The target is C-type lectin domain family 11 member A-like, from Clupeocephala.

Target sequence: LCFLGCHKGRRLGYKCYLVYNNFEDYAGASRKCLERGGRMAMPRDRKEQEALADYVKSFFHPGNWPVWLGVNDLRSEGLYLFDDGTQVSYFQWRRHFLSSQPDGGKRENCVAMSSDDGDWWDHYCDRNMNYVCEFDDRVSL

Starting minibinder: QFVKIDRPLSPEEQQEFQREFFRFVAMKGMSPEEAEQAFEDFLRDSPGALPPEFIEKMLRLIQ

This is the structural model for those sequences.
Amino acid sequence: LCFLGCHKGRRLGYKCYLVYNNFEDYAGASRKCLERGGRMAMPRDRKEQEALADYVKSFFHPGNWPVWLGVNDLRSEGLYLFDDGTQVSYFQWRRHFLSSQPDGGKRENCVAMSSDDGDWWDHYCDRNMNYVCEFDDRVSL
Amino acid sequence: QFVKIDRPLSPEEQQEFQREFFRFVAMKGMSPEEAEQAFEDFLRDSPGALPPEFIEKMLRLIQ
Repeated sequence: LCFLGCHKGRRLGYKCYLVYNNFEDYAGASRKCLERGGRMAMPRDRKEQEALADYVKSFFHPGNWPVWLGVNDLRSEGLYLFDDGTQVSYFQWRRHFLSSQPDGGKRENCVAMSSDDGDWWDHYCDRNMNYVCEFDDRVSL
Repeated sequence: QFVKIDRPLSPEEQQEFQREFFRFVAMKGMSPEEAEQAFEDFLRDSPGALPPEFIEKMLRLIQ
């Protein structure tokens, strides 16, 4: 039914986002979101990305920290999947005339979001960073 | 990896280079030594893109 912990997070329709301010590698963060009945955040369109980015910014401001998303290309390089195995179609990669993401090729297969602007960066999956879970009321516990 | 630049950057683009460079360093978790190497790699790959006084400023900031 409804995720009861959302008062500590940010509601967007049927989804609740909750930042966890402790460091985990990608697999650890993914496991902890699952144990709590959710998934690492899987922003599926611009609306979800904007709400997620706004929440994450408000949590960490004025700092800028990488935060794990439930997005990776571990199964096949360049094919990005969400943690639930569905294919990513909306991307928020950092675009800049001097540098653009992704840039790590086969070695950086996991995706983090910058807390101050919401842009996506690829990273080594064994890096430790904060993470954000999503809890979708439409998904069975 | 920074894009290869085959022209001089304008003063505005130089300031944007500085901002983006340090954002990249922060987001990738680079040490000062890794940041200096990345900057030296950019200079090697993009000769003439940055004026000498700006290069010296960047090297001081990286440390």

All structures and binding outcomes here come from computation, not measurement.

The first variant changes the binder by Glu20→Phe/Lys28→Met, both in helix 1. Glu20 forms a salt bridge with target Arg94, and Lys28 with target Asp103, Glu108 and Asp122. After these changes, the binder is predicted to bind far more loosely than the starting design. No reliable pose emerges. Losing the charge pairs is a plausible cause, though the two changes cannot be judged separately.

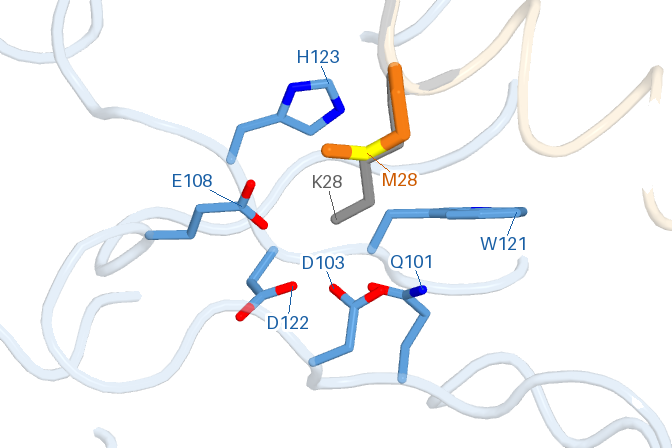
Lys28→Met overlaid on the earlier pose near target Asp103, Glu108 and Asp122, with the old side chain gray, the new one orange and target residues blue. In every panel, a dashed line is a polar contact in that particular model; some don't hold up in repeat predictions, and the text doesn't count them.

Met27→Trp replaces a helix 1 side chain that rests against target Pro66, Ser114 and Trp121. Scoring places it far below the current lead, still the starting design. Its placement is uncertain, and the rigid indole may be too bulky for this patch.

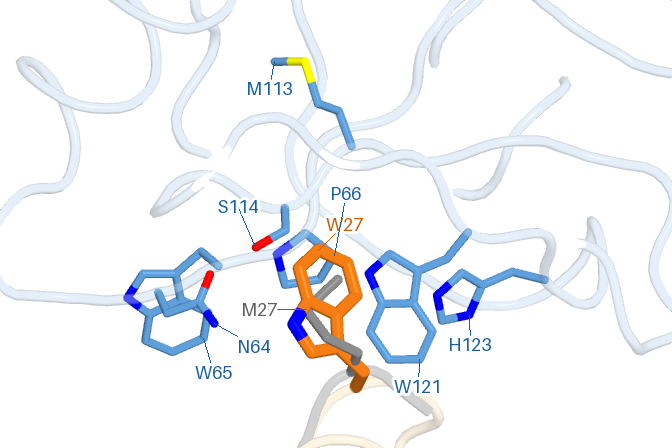
Met27→Trp beside target Pro66, Ser114 and Trp121.

Arg23→Lys/Met27→Phe alters the same methionine and an arginine that pairs with target Asp116 and Asp117, hydrogen-bonds to Ser114 and lies against Trp121. The predicted effect on binding is a reduction, with no dependable pose. Lysine may not reproduce arginine's spread of bonds, or phenylalanine may fit poorly.

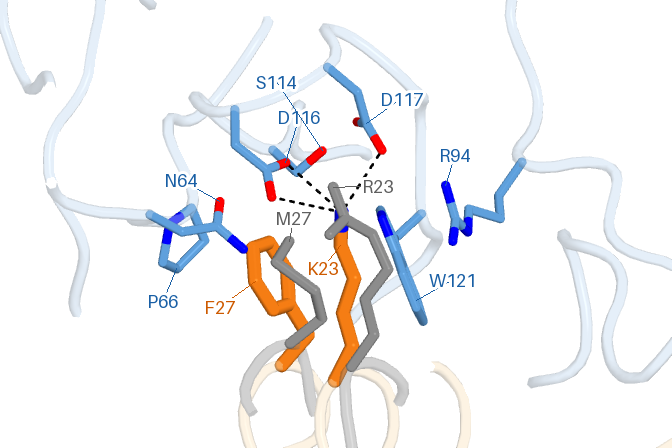
Arg23→Lys/Met27→Phe near target Pro66, Asp116, Asp117 and Trp121.

Glu56→Arg reverses a charge in binder helix 3 that has no lasting contact with the target. After this change, the binder is expected to bind about as before, and the current lead stays. Arginine finds no steady partner either, which probably explains the indifference.

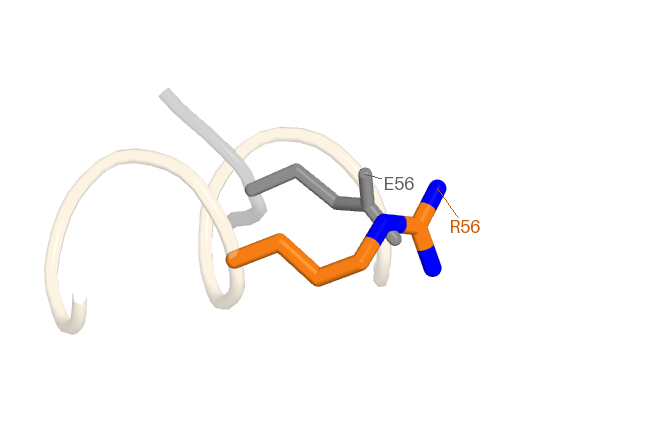
Glu56→Arg, with no target residue near enough to show.

Met27→Arg puts a charge where methionine meets target Pro66, Ser114 and Trp121. Scoring places it far below the current lead, without a settled pose. Arginine is flexible too, but burying its charge against these rings is probably costly.

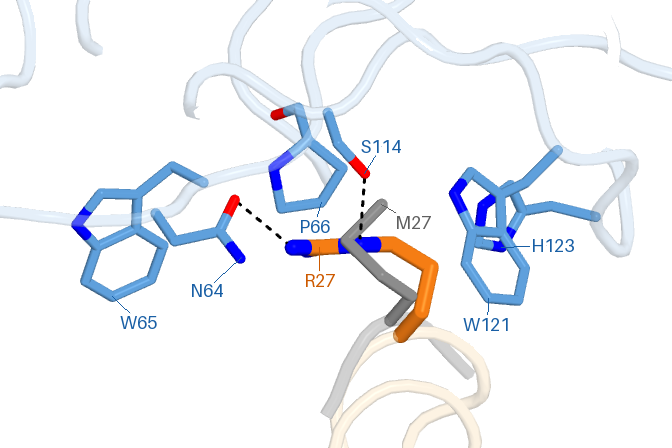
Met27→Arg beside target Trp65, Pro66 and Trp121.

Met27→Leu offers the same target patch a branched hydrophobic side chain. The expected effect is a reduction in binding. The pose is unresolved, but the result suggests that hydrophobicity alone cannot replace methionine's slender shape.

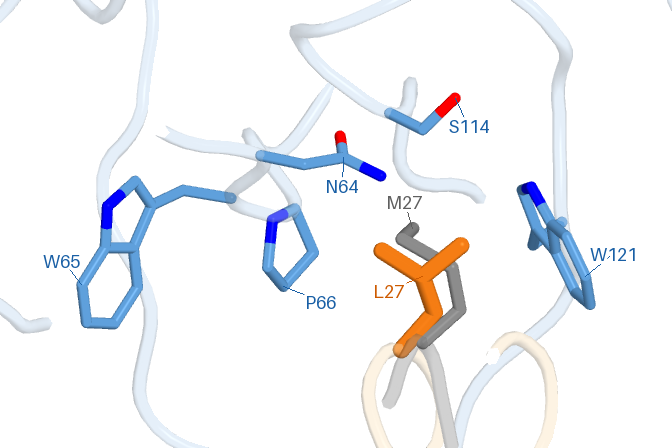
Met27→Leu beside target Pro66, Ser114 and Trp121.

Phe2→Ile/Glu20→His changes both the binder's N-terminal loop, where Phe2 lies against target Leu98 and Ser99, and the glutamate paired with target Arg94. Afterward, the binder is predicted to bind much more loosely. No trustworthy pose shows whether lost aromatic packing, the lost charge or both are responsible.

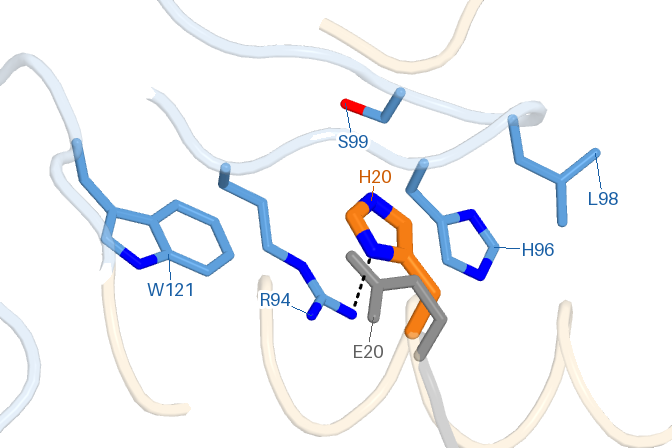
Glu20→His near target Arg94, His96 and Ser99.

Lys28→Gln neutralizes the lysine that hydrogen-bonds to target Gln101 and sits among Asp103, Glu108 and Asp122. Scoring puts it below the current lead, and its position on the target is unclear. Glutamine can donate hydrogen bonds, so the acidic cluster appears to need a positive charge as well.

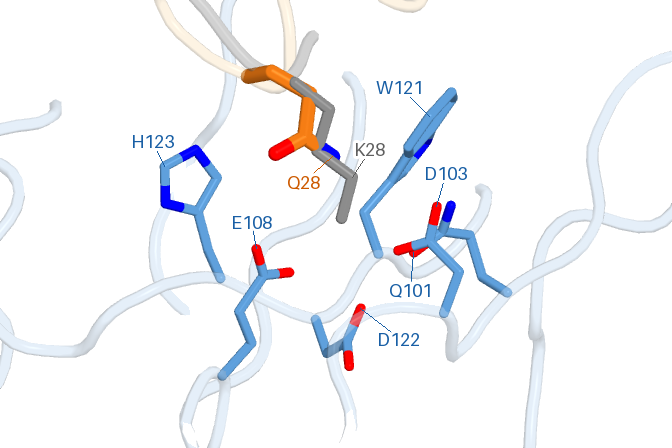
Lys28→Gln among target Gln101, Asp103, Glu108 and Asp122.

Glu16→Asp shortens a helix 1 side chain that hydrogen-bonds to target His96 and touches both His96 and Phe97. The predicted effect is an improvement, and this variant becomes the current lead. Asp16 keeps the same contacts, while binder Glu20 loses its hydrogen bond to target Ser99. A shorter chain may give up less freedom on binding, but the contacts themselves do not explain the gain.

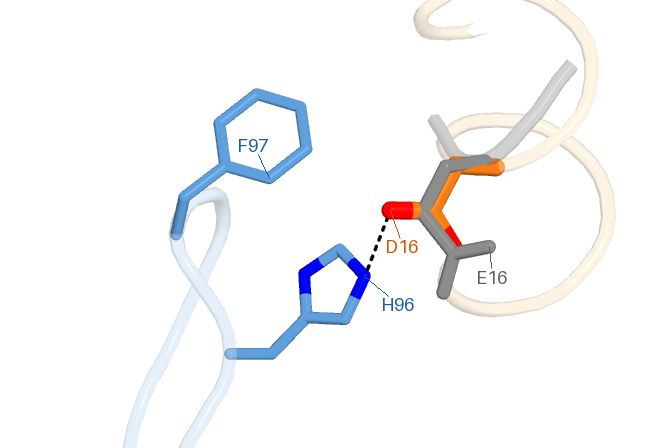
Glu16→Asp beside target His96 and Phe97.

Gln1→Gly/Arg19→Gln changes the first residue, whose backbone hydrogen-bonds to target Asp103, and a helix 1 arginine with no stable target partner. With both changes, the binder is predicted to bind tighter, and both are carried forward. Gly1 retains the backbone bond, Gln19 makes no regular contact, and binder Arg23 loses its bond to target Ser114. Nothing here accounts for the improvement, and neither change can be credited alone.

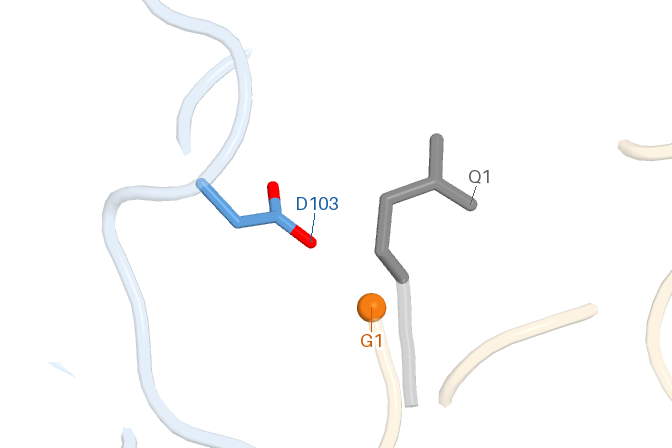
Gln1→Gly beside target Asp103.

Glu20→Thr removes the carboxylate from a residue that pairs with target Arg94 and leans on His96. Scoring places it far below the current lead, with no reliable pose. Short, neutral threonine probably cannot make up for the salt bridge, a reading consistent with both earlier variants that replaced Glu20.

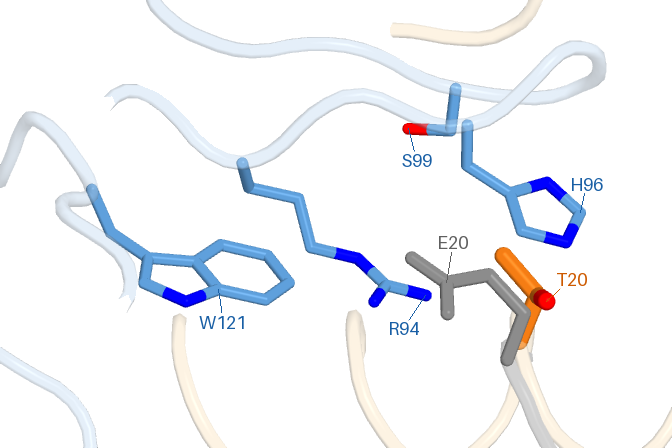
Glu20→Thr near target Arg94, His96 and Ser99.

Phe24→Val trades a helix 1 ring lying against target Trp121 for a small branched side chain. The computed effect on binding is a reduction. Val24 still touches Trp121, and binder Glu20 regains its bond to target Ser99, but valine presumably covers less of the surface than a ring does.

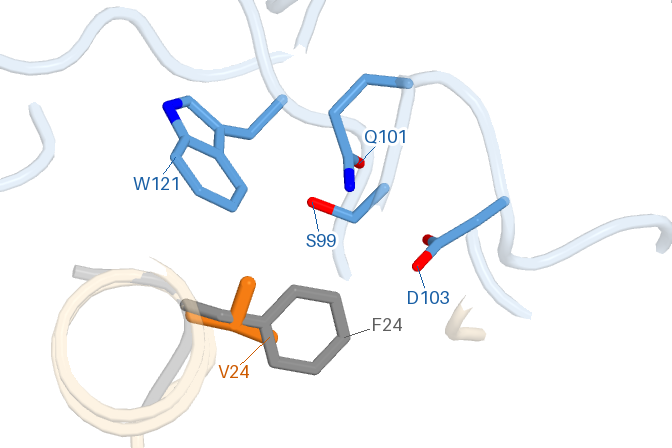
Phe24→Val near target Ser99, Asp103 and Trp121.

Met27→Leu returns, now on the current lead, where methionine contacts target Asn64, Trp65, Pro66, Ser114 and Trp121. After the change, the binder is expected to bind more loosely. Leucine keeps a backbone bond to target Arg127 but no longer reaches Asn64 or Trp65, and packing shifts around target Phe97 and Leu98. Methionine's longer, unbranched chain seems to fill its site better.

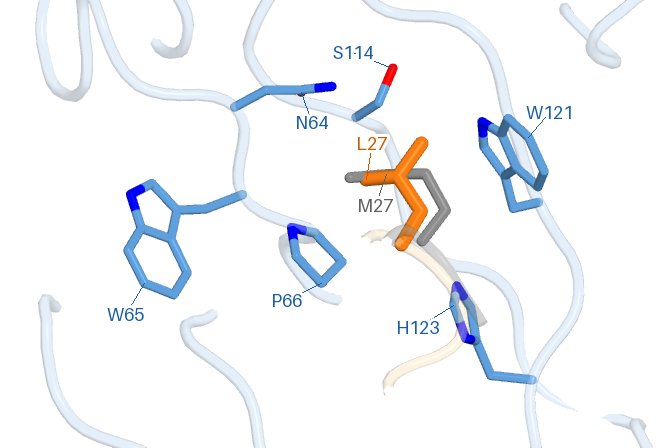
Met27→Leu near target Asn64, Trp65, Pro66 and Trp121.

Phe24→Tyr adds a hydroxyl to the ring that meets target Trp121. Scoring places it far above the current lead, which it replaces. Tyr24 stays against Trp121, extends to target Ser99 and Asp103, and hydrogen-bonds to Asp103. Elsewhere, binder Ile5 moves from target Leu98 to Phe97, and binder Glu20 gains contact with Leu98. The benefit probably comes from adding a polar bond while preserving aromatic packing.

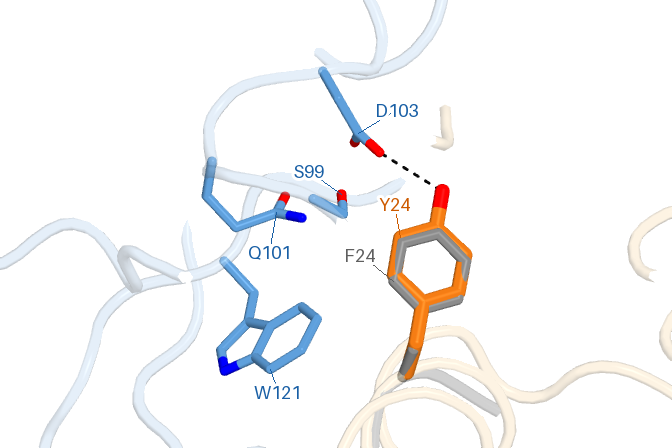
Phe24→Tyr near target Ser99, Asp103 and Trp121.

Lys28→Arg enlarges the positive group held by target Asp103, Glu108 and Asp122, where lysine also lies along Trp121. The predicted effect is a large reduction in binding. Arginine keeps the salt bridges and adds a hydrogen bond to target His123, but loses the Trp121 contact. Binder Phe2, Ile5 and Tyr24 also lose packing against target Ser99, Phe97 and Asp103, respectively. The broader group may fit only by disturbing the surrounding interface.

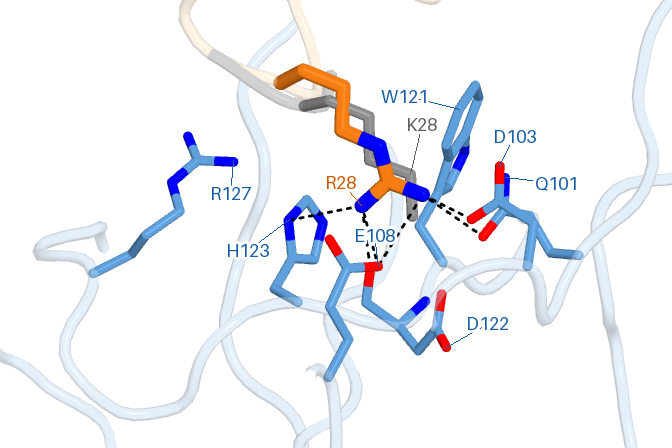
Lys28→Arg among target Asp103, Glu108, Trp121, Asp122 and His123.

Phe2→Lys puts a charged chain in place of the ring resting on target Leu98 and Ser99. After this change, the binder is predicted to bind far more loosely. Lys2 makes no lasting contact, binder Gly1 loses its backbone bonds to target Ser99 and Asp103, and binder Val3 loses its backbone pairing with target Leu98. Phenylalanine therefore appears to anchor the N-terminal loop.

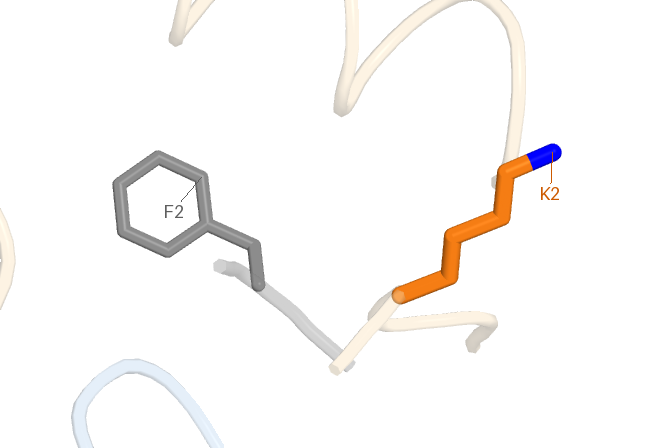
Phe2→Lys, with the earlier binder overlaid on the new pose and no target residue near enough to show.

The best design overall carries Gln1→Gly/Glu16→Asp/Arg19→Gln/Phe24→Tyr. It is predicted to bind far better than the start, with a confidently modelled interface.

Final sequence: GFVKIDRPLSPEEQQDFQQEFFRYVAMKGMSPEEAEQAFEDFLRDSPGALPPEFIEKMLRLIQ

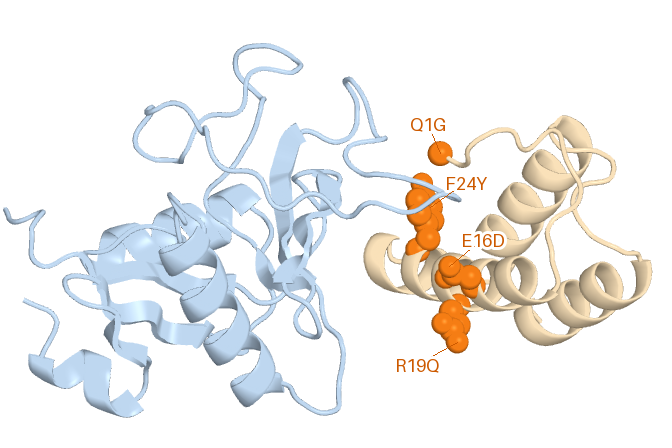
The whole final complex, with the target pale blue, the binder pale orange and side chains that differ from the start as orange spheres.

Against this target, the predictions favor a helix that matches both charge and shape. On the binder, that means Glu20 facing target Arg94, Lys28 in the target's Asp103, Glu108 and Asp122 cluster, and slender, nonpolar Met27 across target Trp65, Pro66 and Trp121. Position 24 does best as tyrosine, with its ring on target Trp121 and a hydrogen bond to Asp103, and position 16 as a short aspartate beside target His96. Binder Arg23 pairs with target Asp116 and Asp117, though no variant tests it alone. In the N-terminal loop, aromatic Phe2 on target Leu98 and Ser99 seems to support the neighboring backbone bonds.

The predictions disfavor neutralizing binder position 20 or 28, shrinking 24, charging 2, or putting an aromatic, branched or charged side chain at 27. Even the conservative Lys28→Arg and Met27→Leu are expected to weaken binding.